# Nanobody variants against the monooxygenase YcnE

The target was the monooxygenase YcnE from unclassified Methanosarcinaceae, possibly a single domain of it.

Target sequence: MFIVLAQFKIKPGTKDEFIRLAGPLVMGSRAEVGCLSYELFESTERENVLIIVEKWIDRAVFENHVATAHFEIFGKTAGPLLIEERDVRMYPAYEECQ

Starting nanobody, numbered sequentially along the chain: QVQLVESGGGLVQAGGSLRLSCAASGRNSGIKRSGWFRQAQGKEREFVATITSSGGNTYYTNSVKGRFTISRDDATNTVYLQMNSLKPEDTAIYYCAAVPFRVPGSPLSDEDMLYWGQGTQVTVSS

The predicted pose of the binder on its target:
């Protein structure tokens, strides 16, 4: 399993627009082969901070995700709302004994 | 998919120089960070050098500081590693790696990278 945490720091007053732009990204990503989950959250303590928590079967599936139109369109359209570039952390995950 | 292709490896005498190249091709969503890793026989792959696309900031592992220089050419999507004053302990397979995101933290690990090249052998004889 391959875990991705994508954090976004957005300009004040742009949250509703950011969430609207993320809709096609979330829907498109959930439809990808090998997407196990894809969810957008907002911080209750850090104003204007959001995170997408992503679970993929493996790294190769995530590489395919990065090449999708919905990923590229979101990066292009949501980029102006960010204070800084998104922070992405990637974790190969191995399940312990089940 | 982004493809990374290394070149410039080979056999060189101690004290010599080599220049490695890493060309990026394919669907490219804007590489944000590139780097070089190396793996000596029987050892884990280790970080060597990294460069950011924004600002051209560089970072080196201690054993190569002052001898190796990482650079990039945006026009050709190519990253270079100039290796000077080579030592036998620099003998390894050198891998190019890249990621299309800002990856926080330092030092880098191979888990911070998304795309990998096939590797190029560098052999430094005494």
């Amino acid at each position: 399993m391959f875990i991705v945490l994508a954090q976004f720091k957005i300009k004040p007053g742009t949250k509703d627009e950011f969430i609207r732009l993320a809709g096609p990204l979330v829907m498109g990503s959930r439809a990808e082969v090998g997407c196990l989950s894809y969810e957008l959250f907002e911080s209750t303590e850090r104003e204007n901070v959001l995170i997408i928590v992503e679970k993929w079967i493996d790294r190769a599936v995530f590489e395919n995700h990065v090449a999708t139109a919905h990923f590229e369109i979101f990066g292009k359209t949501a980029g102006p709302l960010l204070i800084e570039e998104r922070d992405v952390r990637m974790y190969p995950a191995y399940e312990e004994c089940q | 998919q982004v493809q990374l292709v290394e070149s410039g490896g080979g056999l060189v005498q101690a004290g010599g120089s080599l220049r490695l190249s890493c060309a990026a091709s394919g669907r490219n969503s804007g590489i944000k960070r590139s780097g070089w890793f190396r793996q000596a026989q029987g050892k884990e792959r280790e970080f060597v050098a990294t460069i950011t696309s924004s600002g051209g900031n560089t970072y080196y592992t201690n054993s190569v500081k002052g001898r190796f220089t990482i650079s990039r050419d945006d026009a050709t999507n190519t990253v270079y590693l100039q290796m000077n004053s080579l030592k036998p302990e620099d003998t390894a397979i050198y891998y190019c790696a890249a990621v299309p995101f800002r990856v926080p933290g330092s030092p880098l690990s191979d888990e911070d990278m998304l795309y990998w090249g096939q590797g190029t052998q560098v052999t430094v004889s005494s």

All structures and binding effects here were computed and should not be taken as experimental observations.

## 1. Asp112→Gln

Asp112 lay in the binder's CDR3, with no assignable contacts because the starting design could not be docked reliably. Asp112→Gln gave a better predicted binder and became the template.

The complex now had a credible pose, with Gln112 resting against the target's Arg89. The longer, neutral side chain may lie along the arginine more comfortably than a short carboxylate, though without a starting pose that remains a guess.

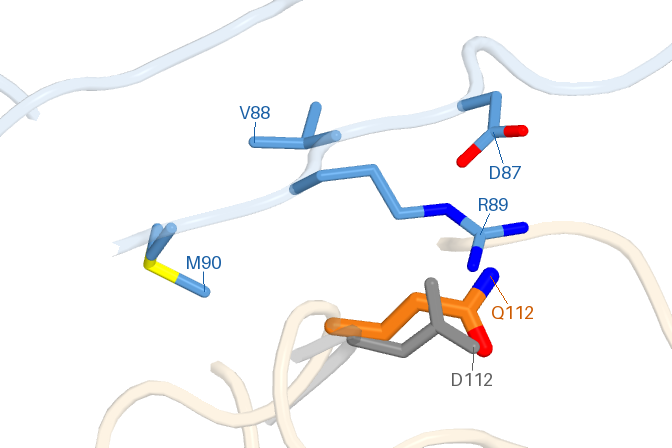
Asp112→Gln near target Asp87, Val88, Arg89 and Met90, with the old binder overlaid on the new pose, the old side chain gray, the new one orange and target residues blue. The close-ups each come from a single predicted structure, whose polar contacts are dashed; the text counts only contacts that most of the models share.

## 2. Leu114→Arg

The binder's Leu114, also in CDR3, nestled against target Phe62, Glu63 and Met90, while its backbone hydrogen-bonded to target Arg59. As a result of Leu114→Arg, much of the predicted affinity was lost.

No dependable pose remained. The phenylalanine and methionine offered a greasy surface, probably a poor home for a charged group even with a glutamate nearby.

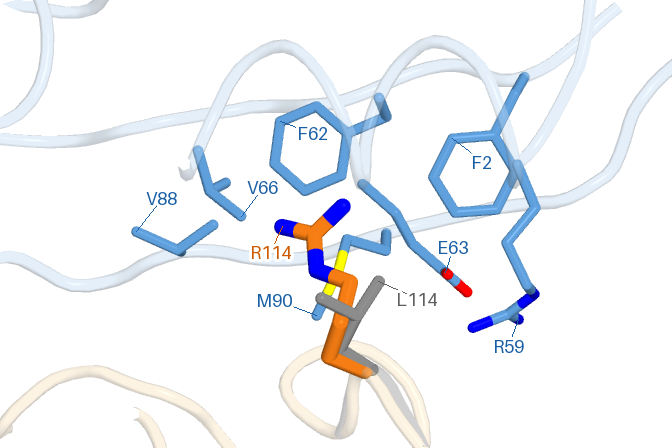
Leu114→Arg overlaid on the earlier pose, among target residues including Arg59, Phe62, Glu63 and Met90.

## 3. Leu114→Ile

The next variant exchanged the same leucine, seated on the target's Phe62, Glu63 and Met90, for its isomer. The sequence containing Leu114→Ile was predicted to bind more loosely.

The drop was smaller than with arginine, but the pose again became uncertain. Hydrophobicity alone was evidently insufficient: isoleucine branches nearer the backbone and may fit this patch less well.

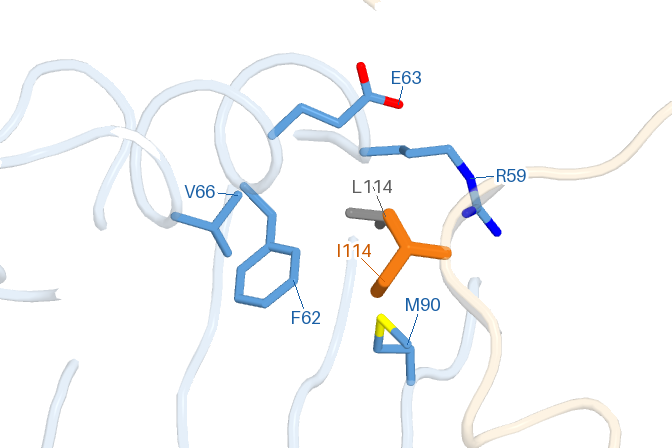
Leu114→Ile superimposed on the earlier pose, with target Arg59, Phe62, Glu63, Val66 and Met90.

## 4. Tyr115→Val

The neighbouring binder residue, Tyr115, leaned on Glu63 in a target helix. Against the target, the Tyr115→Val form performed far worse than the template in the prediction.

The binder could no longer be placed with confidence. A small, branched valine presumably could not replace the broad face that the ring laid against the glutamate.

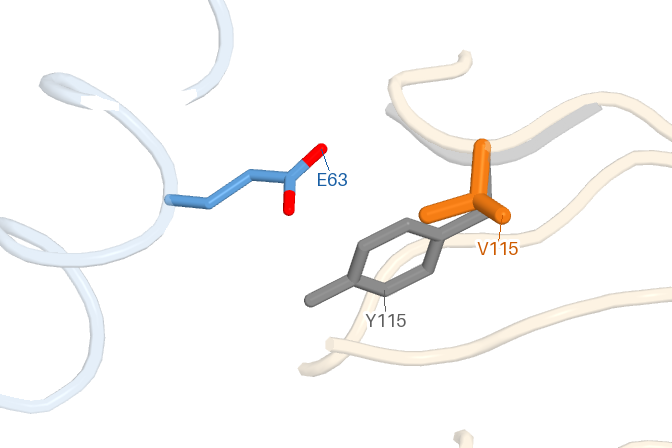
Tyr115→Val overlaid on the earlier pose beside target Glu63.

## 5. Leu114→Ile + Tyr115→Leu

These two binder positions together covered the target's Phe62, Glu63 and Met90. When it came to Leu114→Ile + Tyr115→Leu, modelled binding got much worse.

No reliable complex emerged. The loss exceeded that of Leu114→Ile alone, suggesting that leucine was also a poor substitute for the tyrosine ring, at least in this combination.

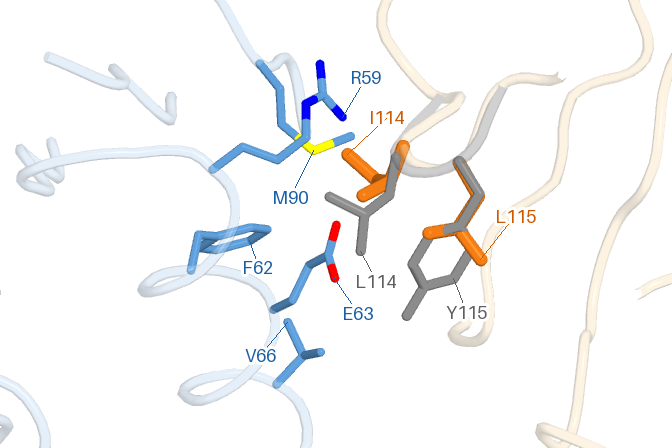
Leu114→Ile + Tyr115→Leu laid onto the earlier pose, with target Arg59, Phe62, Glu63, Val66 and Met90.

## 6. Leu114→Pro

Binder Leu114 engaged the target twice over, through its side chain on Phe62, Glu63 and Met90 and through its backbone at Arg59. With Leu114→Pro engineered in, the target was predicted to find the nanobody a far looser partner.

Its placement was again unresolved. Proline has less reach and constrains the main chain, so it may have disturbed both interactions. All three replacements pointed to a need for leucine's particular shape.

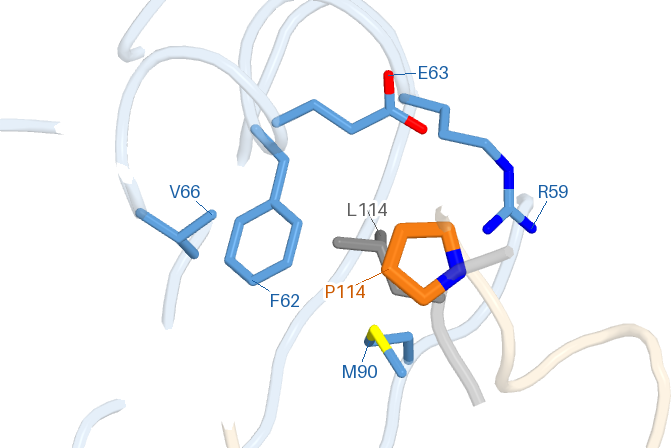
Leu114→Pro with target Arg59, Phe62, Glu63, Val66 and Met90.

## 7. Phe101→Met + Glu111→Phe

In CDR3, Phe101 sat on the target's Val66, Val88 and Met90. Binder Glu111 lay against target Arg89 and Tyr91 and shared a main-chain hydrogen bond with Met90. Phe101→Met + Glu111→Phe made a much worse predicted binder.

There was no trustworthy pose to inspect. Removing a ring from a hydrophobic patch could have been costly, as could removing a polar group beside an arginine, and this variant could not separate the two.

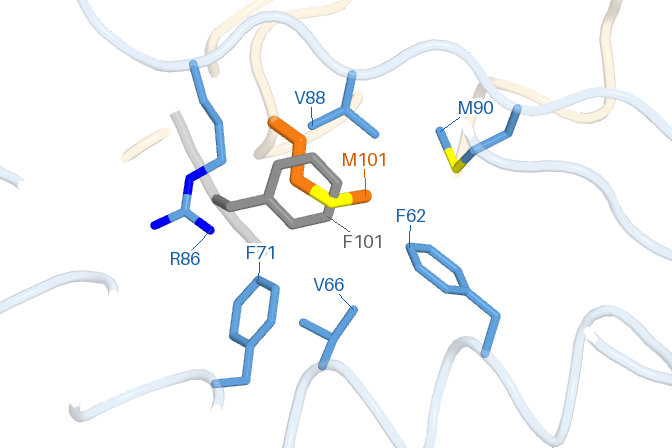
Phe101→Met, one of the two mutations, with target Phe62, Val66, Phe71, Arg86, Val88 and Met90.

## 8. Ser109→Met

The binder's Ser109, in CDR3, hydrogen-bonded to target Arg89. Predicted affinity fell as a result of Ser109→Met.

The docking became ambiguous. Methionine lacks the hydroxyl and takes up more room, so this spot probably suited something small and polar.

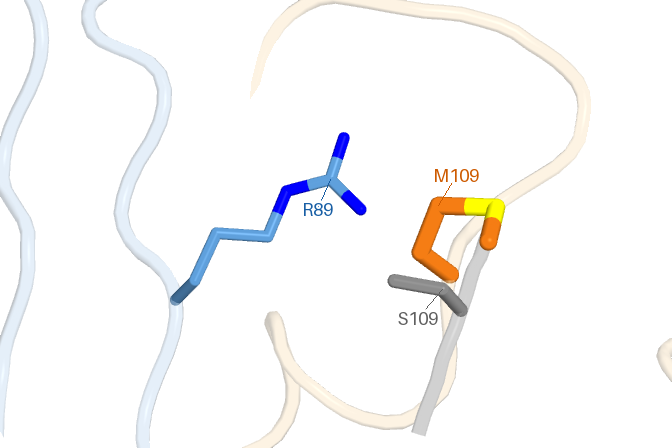
Ser109→Met superimposed on the earlier pose near target Arg89.

## 9. Asn28→Thr

Asn28, in the binder's CDR1, made no persistent contact with the target. The sequence containing Asn28→Thr bound far more tightly in the model and became the template.

Thr28 also stayed clear of the target, but binder Glu111 gained a salt bridge to target Arg89. An indirect effect on loop conformation was conceivable, although the contacts did not explain so large a gain.

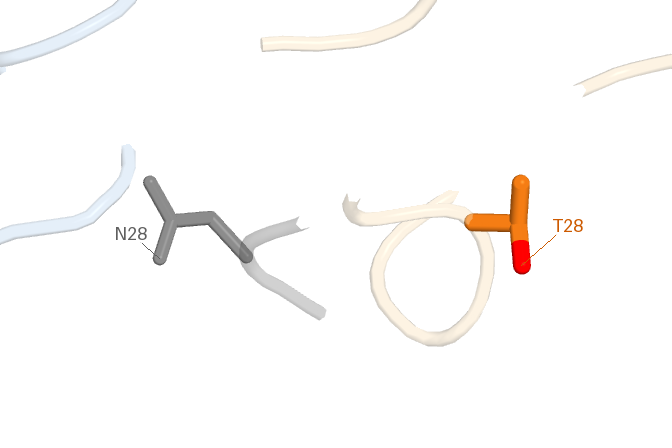
Asn28→Thr with the old binder overlaid on the new pose and no target residue close enough to draw.

## 10. Ser109→Trp

In the new template, binder Ser109 only grazed target Arg89. The Ser109→Trp form was predicted to perform far worse than the template.

The tryptophan found no lasting contact, and the interface rearranged. Binder Arg102 lost its salt bridge to target Glu85, while binder Pro100 and Pro104 left target Val66 and Glu85, respectively. New contacts from binder Lys32, Phe101 and Arg102 to target Glu85, Phe62 and Glu84, in that order, did not compensate. As with methionine, bulk here seemed to unsettle the loop.

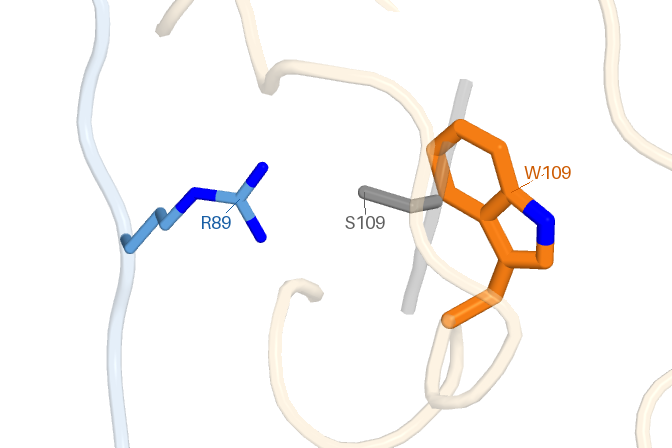
Ser109→Trp with target Arg89.

## 11. Arg102→Trp

The binder's Arg102 lay along Glu85 in a target loop and formed a salt bridge with it. With Arg102→Trp, computed binding got much worse.

No convincing pose survived. An indole cannot pair charges with a carboxylate, and this acidic edge of the site likely preferred a flexible, positive side chain.

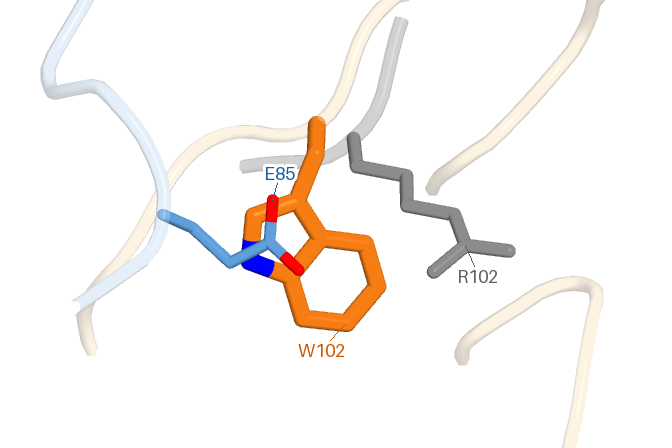
Arg102→Trp beside target Glu85.

## 12. Glu111→Asn

Binder Glu111 rested on target Arg89 and Tyr91, with a salt bridge to the former and a main-chain hydrogen bond to target Met90. Once Glu111→Asn was built in, the target had a tighter predicted partner, which was carried forward as the template.

Asn111 gave up the salt bridge but hydrogen-bonded to both Arg89 and Tyr91, keeping the packing and the main-chain bond. A short amide serving two neighbours apparently suited this target strand better than a charge paired with one.

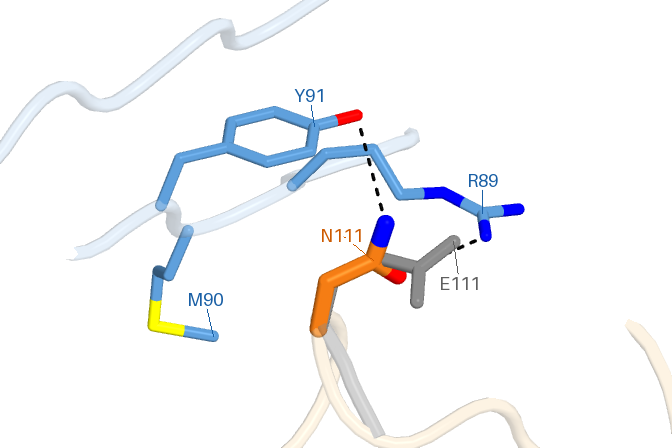
Glu111→Asn against target Arg89, Met90 and Tyr91.

## 13. Val103→Ile

Val103, in the binder's CDR3, just brushed the target's Glu85 and Arg86. Val103→Ile brought essentially no change in predicted binding, and the template was kept.

Isoleucine skimmed the same two residues, while binder Phe101 lost touch with target Met90. At this polar margin, an extra carbon probably had little to bury itself against.

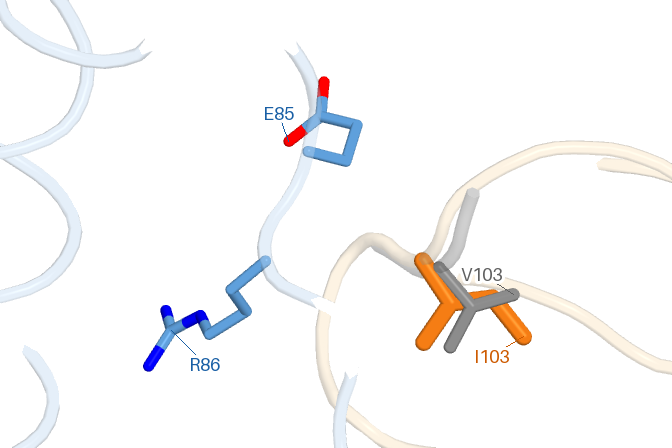
Val103→Ile near target Glu85 and Arg86.

## 14. Phe101→Trp + Pro107→Gly

Binder Phe101 now covered the target's Val66, Phe71, Val88 and Met90, whereas Pro107, further along CDR3, had no regular partner on the target. As a result of Phe101→Trp + Pro107→Gly, predicted affinity dropped sharply.

The pose shifted, and neither new residue held on to the target. Binder Arg102 moved from target Glu85 to Val66 and Ala67, and binder Val103 reached target Val88. The binder's Pro100 left target Val66, and its Gln1 lost a hydrogen bond to target Asn64. Either the larger ring or the more flexible backbone could have displaced the loop.

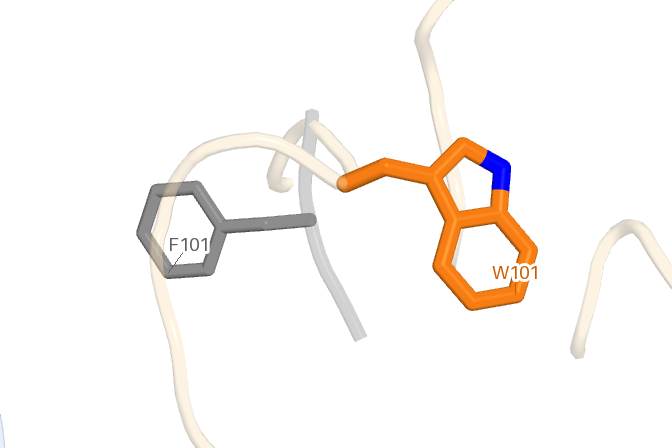
Phe101→Trp, one of the two mutations, with the old binder laid onto the new pose and no target residue near enough to draw.

## 15. Pro100→Ala + Phe101→Arg

The binder's Pro100 touched target Val66, next to Phe101 on its patch of target Val66, Phe71, Val88 and Met90. The sequence containing Pro100→Ala + Phe101→Arg was expected to bind far more loosely.

It could not be docked with any certainty. A charge on that nonpolar surface was a plausible cause, but loss of the proline's rigidity may have contributed.

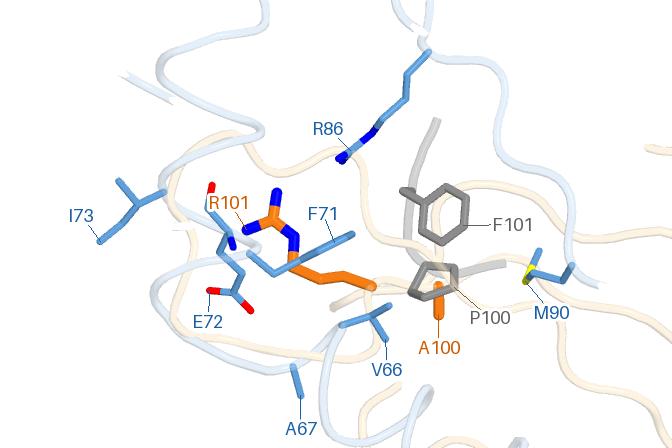
Pro100→Ala + Phe101→Arg overlaid on the earlier pose, with target residues including Val66, Phe71, Arg86 and Met90.

## 16. Phe101→Trp + Leu108→Ile

This variant paired binder Phe101, still on the target's hydrophobic patch, with CDR3 residue Leu108, which made no sustained target contact. In the prediction, the Phe101→Trp + Leu108→Ile form performed better than the template and replaced it.

Trp101 kept target Val66, Phe71, Val88 and Met90 and extended to Phe62 and Arg86, while Ile108 stayed off the interface. Binder Leu114 picked up target Val66 as binder Pro100 released it. The indole's wider coverage may have helped, though neither mutation was tested alone. Since tryptophan fitted here, suspicion for the loss in variant 14 moved toward Pro107→Gly.

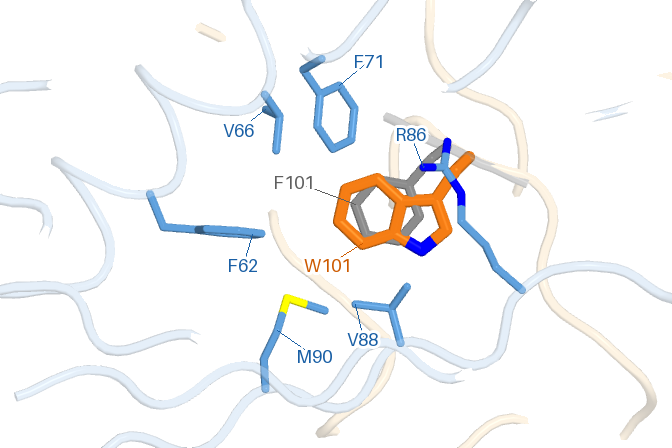
Phe101→Trp, one of the two mutations, among target Phe62, Val66, Phe71, Arg86, Val88 and Met90.

## 17. Val103→Ile + Pro107→Gly

Binder Val103 made only glancing contact with target Glu85, and binder Pro107 still had no stable contact. When it came to Val103→Ile + Pro107→Gly, predicted binding got far worse, and the template stood.

Gly107 remained unengaged, but Ile103 moved onto target Val66, Val88 and Met90, and binder Trp101 lost target Phe62 and Val66. Binder Arg27 also left target Ala67. New hydrogen bonds, from binder Arg102 to the backbone of target Val66 and from the backbone of binder Gly105 to target Glu85, were not enough. Val103→Ile had been neutral on an earlier template, and both Gly107 variants rearranged the contacts, suggesting that the proline held CDR3 in shape.

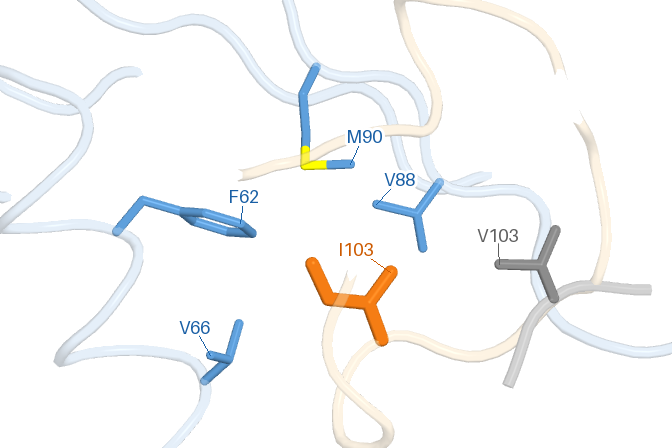
Val103→Ile, one of the two mutations, with the old binder overlaid on the new pose and target Phe62, Val66, Val88 and Met90 drawn.

## What this target wants from a binder

The best design came from variant 16 and carried Asn28→Thr + Phe101→Trp + Leu108→Ile + Glu111→Asn + Asp112→Gln. It had a well-defined modelled interface and was predicted to bind far better than the starting nanobody.

Final sequence: QVQLVESGGGLVQAGGSLRLSCAASGRTSGIKRSGWFRQAQGKEREFVATITSSGGNTYYTNSVKGRFTISRDDATNTVYLQMNSLKPEDTAIYYCAAVPWRVPGSPISDNQMLYWGQGTQVTVSS

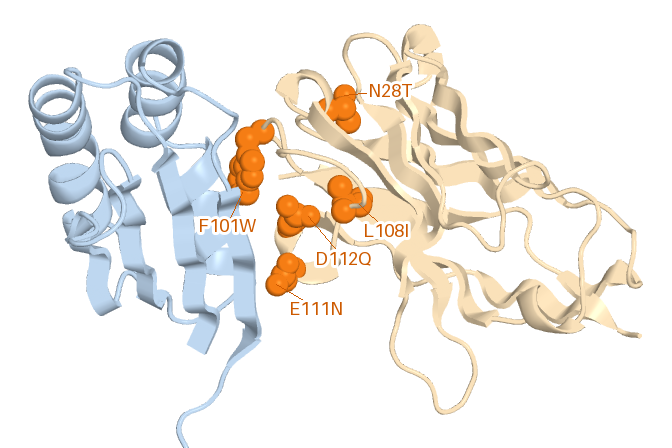
The final complex, with the target pale blue, the binder pale orange and side chains that differ from the start as orange spheres.

The predictions favored a CDR3 covering the hydrophobic surface of target Phe62, Val66, Phe71, Val88 and Met90, with a large aromatic at binder position 101 and leucine specifically at 114. Beside them, binder Tyr115 rested on target Glu63, and the backbones of binder Met113 and Leu114 hydrogen-bonded to target Arg59.

Along the target strand from Arg89 to Tyr91, the models preferred neutral amides at binder positions 111 and 112, retaining the main-chain bond from 111 to target Met90, and a small serine at 109. Binder Arg102 and Pro104 covered the target loop around Glu85. CDR1 supplied Arg27, which formed a salt bridge to target Glu72, and did best with threonine at 28, for reasons that stayed unclear.

The predictions disfavored charges on the hydrophobic patch, bulk at binder position 109, aliphatic replacements for Tyr115 and tryptophan in place of Arg102. They also argued for keeping the binder's Pro107, which appeared to matter without gripping the target at all.